The surface that this nanobody covered lay near the N-terminus of GroES, the bacterial co-chaperonin, and combined short strands with loops bearing exposed nonpolar side chains.

Target sequence: MIEKIVPLSDRVLLKPIEADKITASGIILPDSVNKERPSLYEVVAVGPGKIDKNGNFVAIELQKGDRVISGQYSGDDVKVDDMTYKIVAYEYILAKISQ

Starting nanobody: QVQLQESGGGLVQPGGSLRLSCAASGTDFFPNLLGWYRQAPGKERELVASIDGLLEIYYAESVEGRFTISRDNVKNTLYLQMNSLKPEDTAMYYCRDFRSKSWGQGTQVTVSS

Predicted complex (target, then binder):
């Protein structure tokens, strides 16, 4: 089901990264401390991009599998098959994790 | 594999009208950002009009008010209605699907007195 979701325009479909996987990377304490906390996501799908006011194509420079930082309250949550995903406009993606 | 086929071009007098069509296979148009580009001899391709899945439309200044982009998601077809054609509209017109990064082969529009 999730594989059939195609974001529109400059939207990006994100999947939260589980807290135990973050902790296994060696830094993050338990996510029970703050429900505002998942700020790390994996890109599941990207939109086709948009045309700006000047007619320039603004591509989404992300791809499936990229890990990104986005604010907890940015975008909209989407429940699919008992998993919660987020759809967010590109401008609300704050950083990409290299490698 | 996405394939795009333009049609509807031809020779027309100034002030005339043409309707271009672009039929697609291998993709659904609905969610995609779609566009019409044109290329005159010796010039770069330029975006003429675009329409996205949110129904937001862009027109180049040179065609605004004269051209209308639309699409039919059931027929999987993109259209460009061109009215009040001018000699400077003479070009090869190309359909583009920005998701697949595909181009069609183009259809020639010639506006001559």
């Amino acid at each position: 089901m999730i594989e059939k979701i195609v974001p529109l325009s400059d939207r990006v479909l994100l999947k939260p990264i589980e807290a135990d996987k973050i902790t296994a990377s060696g830094i993050i304490l338990p996510d029970s401390v703050n429900k505002e906390r998942p700020s790390l996501y994996e890109v599941v799908a990207v939109g086709p991009g948009k045309i700006d006011k000047n007619g320039n194509f603004v591509a989404i420079e992300l791809q499936k599998g990229d890990r990104v930082i986005s604010g907890q309250y940015s975008g909209d949550d989407v429940k699919v098959d008992d998993m919660t995903y987020k759809i967010v406009a590109y401008e609300y993606i704050l950083a990409k994790i290299s490698q | 594999q996405v394939q795009l086929q333009e049609s509807g071009g031809g020779l027309v007098q100034p002030g005339g009208s043409l309707r271009l069509s672009c039929a697609a296979s291998g993709t659904d148009f609905f969610p995609n950002l779609l566009g019409w580009y044109r290329q005159a001899p010796g010039k770069e391709r330029e975006l003429v009009a675009s329409i996205d899945g949110l129904l937001e439309i862009y027109y180049a200044e040179s065609v605004e008010g004269r051209f209308t982009i639309s699409r039919d998601n059931v027929k999987n077809t993109l259209y460009l209605q061109m009215n009040s054609l001018k000699p400077e509209d003479t070009a090869m017109y190309y359909c583009r699907d920005f998701r697949s990064k595909s181009w069609g082969q183009g259809t020639q529009v010639t506006v001559s007195s």

Residues are numbered sequentially along each chain, without an antibody numbering scheme. All structures and binding effects here came from computation, and none was measured.

At the start, the nanobody's Pro31 (CDR1) rested on the target's Val6 and Leu8, and its Leu54 (CDR2) on Leu8 and Ser9. Nearby, the target's stretch from Pro48 to Phe57 was covered by the binder's Leu33 (CDR1), Leu47 (framework), Tyr58 (CDR2) and Phe98 (CDR3), all of which touched Ile51. Every mutation below was made in the nanobody, on the best design so far.

The first mutant, Asn32→Ser in CDR1 with Leu54→Phe, ranked far better, and both mutations were kept. Ser32 settled against the target's Pro48, which asparagine had only grazed. Phe54 retained the target's Leu8 and Ser9 and also reached Arg11, whose long side chain can lie against an aromatic ring. The binder's Phe30 and Arg99 replaced Pro31 on the target's Val6. Either mutation could have supplied the gain.

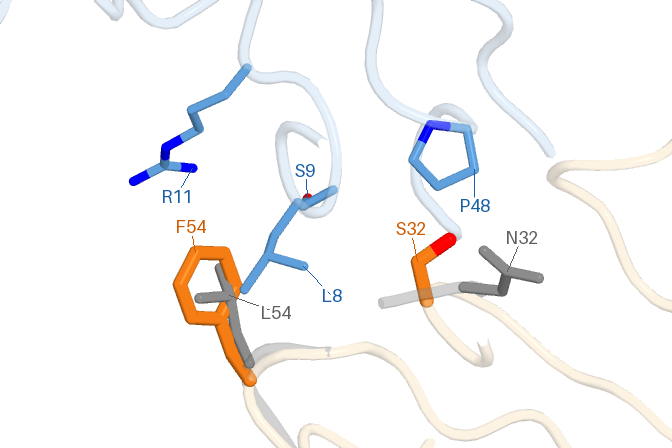
Leu54→Phe and Asn32→Ser with the target's Leu8, Ser9, Arg11 and Pro48, showing old side chains in gray, new ones in orange and target residues in blue. Throughout, dashed lines are the polar contacts of just the one model drawn; the text counts only contacts that most of the models share.

Ser32→His with Phe54→Pro was predicted to be very harmful, and no reliable binding pose emerged. Histidine needs more room than serine had beside the target's Pro48, while proline removes the aromatic ring and constrains the CDR2 backbone. Either might have disrupted the fit.

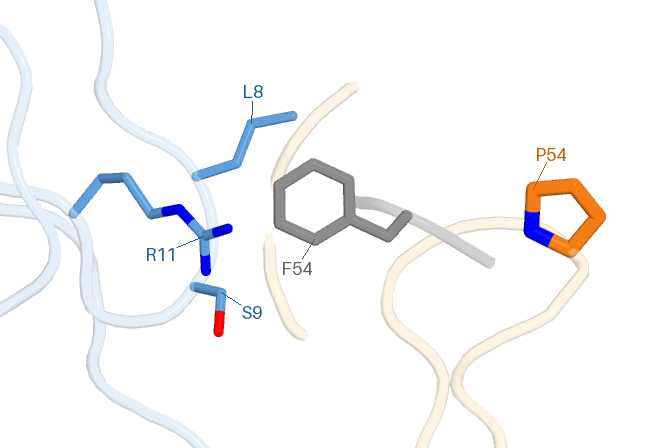
Phe54→Pro, overlaid on the earlier pose, with the target's Leu8, Ser9 and Arg11.

Leu33→Pro with Tyr58→Thr also ranked far worse, leaving the binder's placement uncertain. Leu33 had lain against the target's Pro48, Lys50, Ile51 and Phe57, and Tyr58 against its Ile51, Asn54 and Gly55. Shortening both probably removed much of the cover over Ile51.

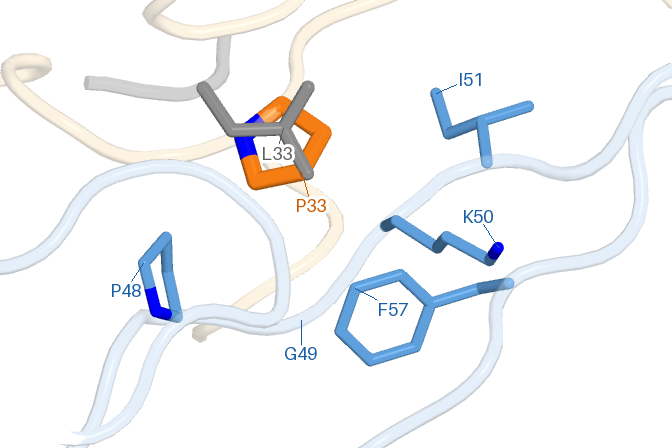
Leu33→Pro with the target's Pro48, Gly49, Lys50, Ile51 and Phe57.

The combination of Leu33→Ile and Phe98→Met was computed to be unfavorable. Ile33 kept leucine's partners and added the target's Gly49, and Met98 still met Ile51 and Phe57. Elsewhere, the binder's Ser32 slipped off Pro48 and Pro31 replaced Phe30 on Val6. Side-chain shape may have mattered more than simply being hydrophobic.

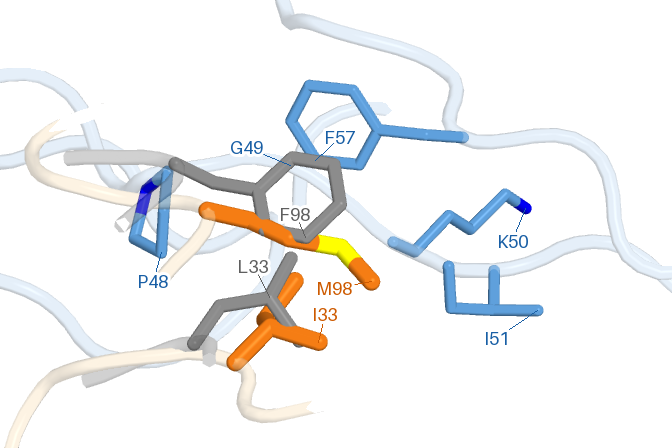
Leu33→Ile and Phe98→Met with the target's Pro48, Gly49, Lys50, Ile51 and Phe57.

Tyr58→Gln with Arg99→Val in CDR3 was predicted to destabilize the complex greatly, and no dependable pose was found. Glutamine lacks the flat ring that had covered the target's Ile51 and Gly55, and valine may have been too short to reach Val6 as arginine had.

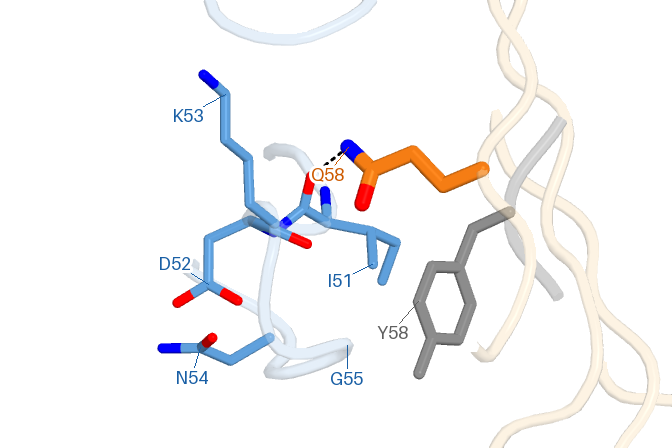
Tyr58→Gln with the target's Ile51, Asp52, Lys53, Asn54 and Gly55.

On its own, Phe54→Val ranked worse. The ring had spanned the target's Leu8, Ser9 and Arg11, whereas valine merely brushed Leu8 and Arg11. This single mutation suggested that the position needed reach and a broad face.

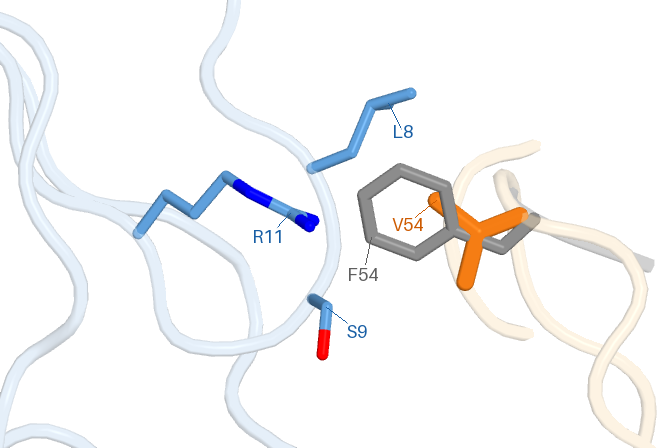
Phe54→Val with the target's Leu8, Ser9 and Arg11.

Ser32→Arg together with Ser50→Ile in CDR2 was computed to be highly unfavorable, with no trustworthy pose. The serines had sat by the target's Pro48 and, loosely, Ile51. Larger side chains may have crowded these sites, since a light contact need not mean spare room.

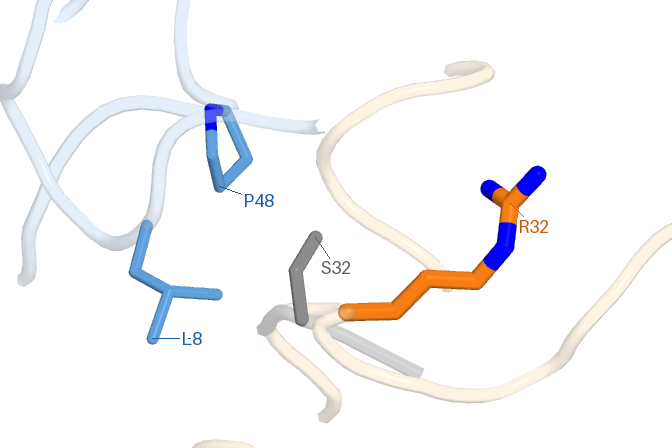
Ser32→Arg, overlaid on the earlier pose, with the target's Leu8 and Pro48.

Gly53→Phe in CDR2 was predicted to be harmful. The new ring lay on the target's Leu8, which glycine had hardly reached, but the neighboring Phe54 lost the target's Ser9. The added bulk may have displaced the loop, or removed a backbone conformation available to glycine.

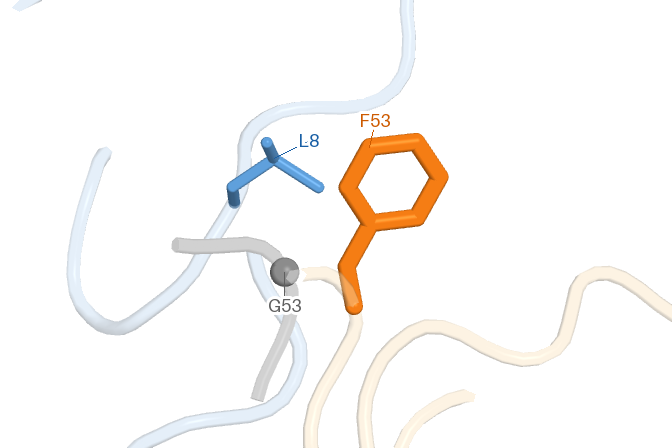
Gly53→Phe with the target's Leu8.

Pro31→Thr ranked better and was carried forward. Proline had no longer held a steady contact, whereas threonine leaned on the target's Leu8. The binder's Phe30 and Arg99 left Val6, and Ser32 loosened from Pro48. Threonine's methyl group and freer backbone may have seated CDR1 well enough to outweigh those losses.

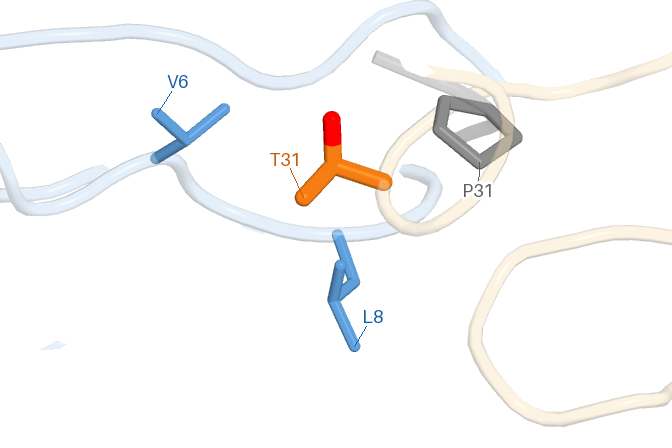
Pro31→Thr with the target's Val6 and Leu8, the old binder overlaid on the new pose.

Thr31→Ser with Leu33→Phe ranked far worse. Serine, lacking the methyl group, only skimmed the target's Val6 and Leu8. Phe33 kept leucine's partners, but the binder's Tyr58 lost the target's Asn54, perhaps because the bulkier ring shifted the interface.

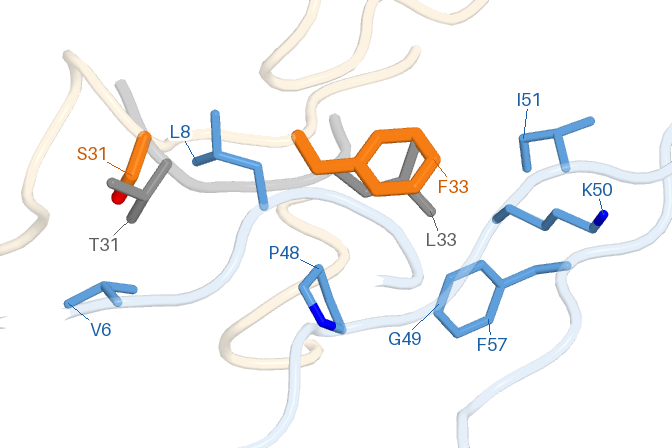
Leu33→Phe and Thr31→Ser with the target's Val6, Leu8, Pro48, Gly49, Lys50, Ile51 and Phe57.

Pairing Thr31→Leu with Ser50→Val was predicted to be strongly destabilizing, and the pose could not be assigned with confidence. Both mutations added nonpolar bulk, beside the target's Leu8 and Ile51 respectively. Such partners suit hydrophobic groups, so lack of space was a plausible cause.

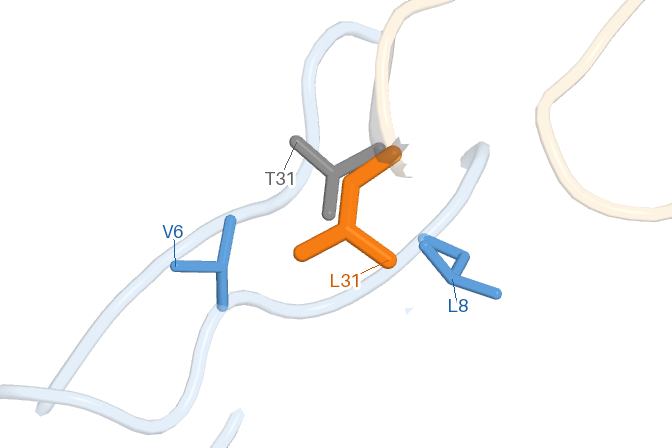
Thr31→Leu, overlaid on the earlier pose, with the target's Val6 and Leu8.

Phe54→Glu with Arg99→Ile was computed to be very unfavorable and gave no convincing pose. Glutamate might have paired with the target's Arg11, but it put a charge where the ring had covered Leu8. In the best design so far, Arg99 lay on the target's Pro48 and hydrogen-bonded to the Pro7 backbone, a bond that an isoleucine side chain cannot make.

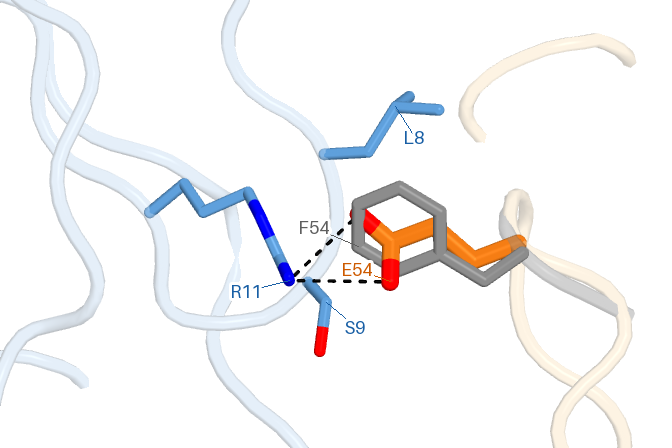
Phe54→Glu with the target's Leu8, Ser9 and Arg11.

Phe30→Val in CDR1 with Phe54→Val ranked worse. Neither residue at position 30 held a steady contact, while Val54 kept the target's Leu8 but gave up Ser9 and Arg11. This agreed with the earlier result for valine alone at position 54.

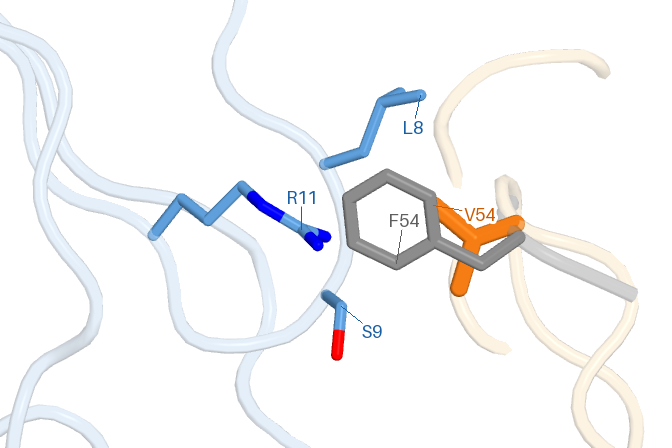
Phe54→Val with the target's Leu8, Ser9 and Arg11.

Phe30→Trp with Leu55→Asp in CDR2 was predicted to be helpful, and this mutant became the best design so far. Trp30 just reached the target's Leu8, where phenylalanine had made no lasting contact. The binder's position 55 had no steady partner before or after. The contacts did little to explain the gain, and neither mutation was tested alone.

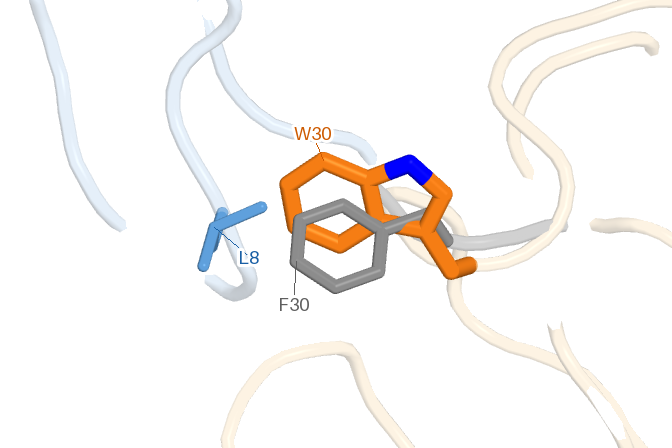
Phe30→Trp with the target's Leu8.

Ser32→Thr with Arg99→Phe was computed to be unfavorable. Threonine grazed the target's Pro48 much as serine had. Phe99 lay against Val6 and Pro48 but lost the hydrogen bond to the Pro7 backbone, suggesting that extra nonpolar contact did not make up for it.

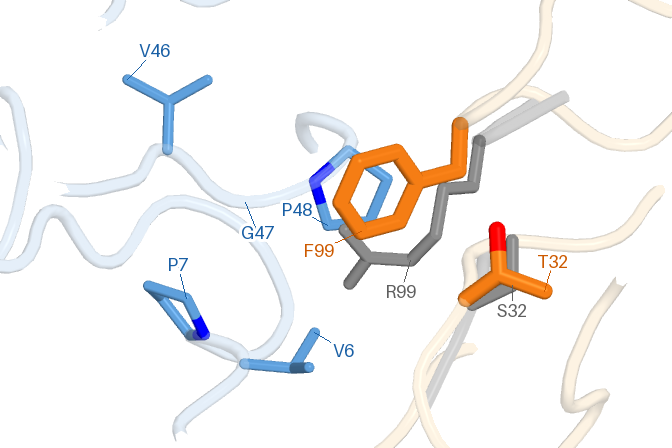
Arg99→Phe and Ser32→Thr with the target's Val6, Pro7, Val46, Gly47 and Pro48.

Ser32→Ile with Tyr58→Lys ranked far worse and yielded no reliable pose. Isoleucine brought bulk beside the target's Pro48, and lysine put a flexible, charged chain where the ring had covered the target's Ile51, Asn54 and Gly55. Either could have been responsible.

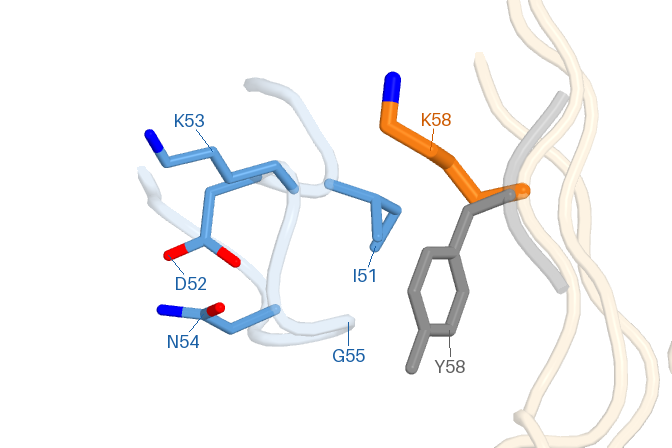
Tyr58→Lys with the target's Ile51, Asp52, Lys53, Asn54 and Gly55.

Ser50→Thr with Asp52→Glu, both in CDR2, was predicted to be severely harmful. The binder's Asp52 had hydrogen-bonded to the target's Ser9, but the longer glutamate only brushed Ser9 and Gly49. Thr50 gained contact with Ile51, and Arg99 a hydrogen bond to the target's Val46 backbone. However, Phe54 lost Ser9 and Arg11, and Tyr58 lost the target's Asn54. Small additions seemed to have pushed CDR2 out of position.

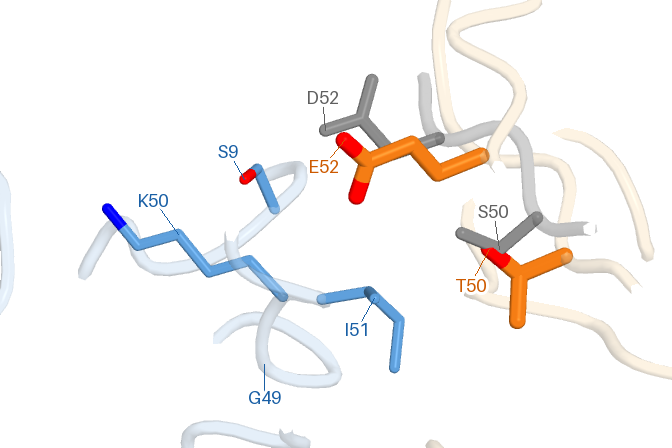
Asp52→Glu and Ser50→Thr with the target's Ser9, Gly49, Lys50 and Ile51.

Asp28→Glu in CDR1 was predicted to be harmless, ranking about the same, and was not kept. Neither side chain held a steady contact with the target, and the charge was unchanged.

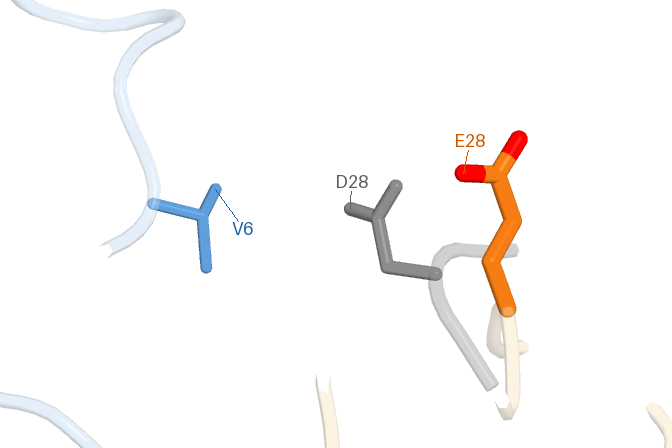
Asp28→Glu with the target's Val6.

Ser32→Asn with Leu33→Phe ranked worse. Asparagine lost serine's light touch on the target's Pro48. Phe33 added Gly49 to leucine's partners, but Tyr58 lost the target's Asn54, as in the earlier Phe33 mutant, again suggesting that the ring disturbed the fit.

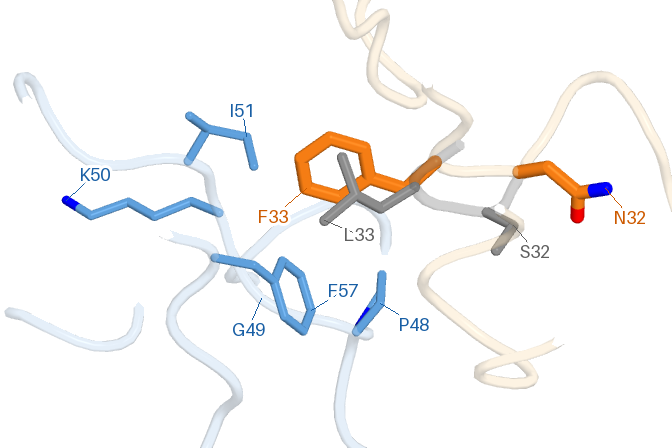
Leu33→Phe and Ser32→Asn with the target's Pro48, Gly49, Lys50, Ile51 and Phe57.

The best design overall carried Phe30→Trp, Pro31→Thr, Asn32→Ser, Leu54→Phe and Leu55→Asp. It ranked far better than the starting nanobody, and its interface was predicted with confidence.

Final nanobody: QVQLQESGGGLVQPGGSLRLSCAASGTDFWTSLLGWYRQAPGKERELVASIDGFDEIYYAESVEGRFTISRDNVKNTLYLQMNSLKPEDTAMYYCRDFRSKSWGQGTQVTVSS

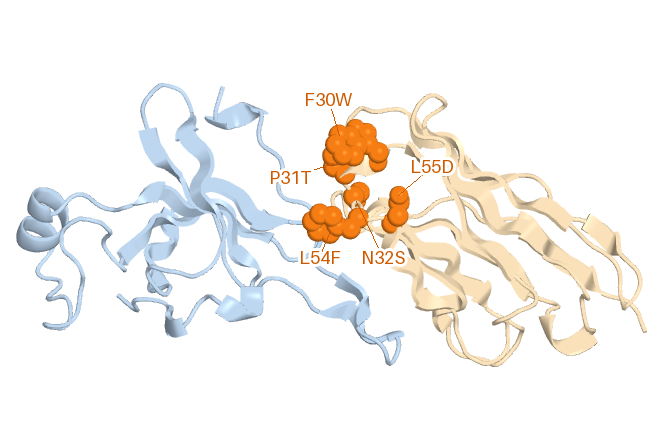
The whole final complex, with the target pale blue, the binder pale orange and side chains that differ from the start as orange spheres.

For this target, the predictions favored close coverage of two patches. Around the target's Leu8, Ser9 and Arg11, they favored a broad aromatic ring at binder position 54 and a compact threonine at 31, both supported by single mutations, with a short aspartate at 52 to hydrogen-bond to Ser9. Around the target's Ile51 and Phe57, they favored retaining the binder's Leu33, Tyr58 and Phe98, alongside the untested Leu47. Between the patches, the binder's Arg99 offered both contact with Pro48 and a hydrogen bond to the Pro7 backbone. Trp30 and Asp55 were favored only as a pair.

The predictions argued against enlarging the binder's Ser32, Ser50 or Gly53, reshaping Leu33, putting proline at 33 or 54, or trading the rings at 54 and 58 for small or charged side chains. Most of that evidence came from paired mutations, so individual preferences remained tentative. Overall, they favored side chains that fitted without displacing their neighbors over bulk that merely added contact.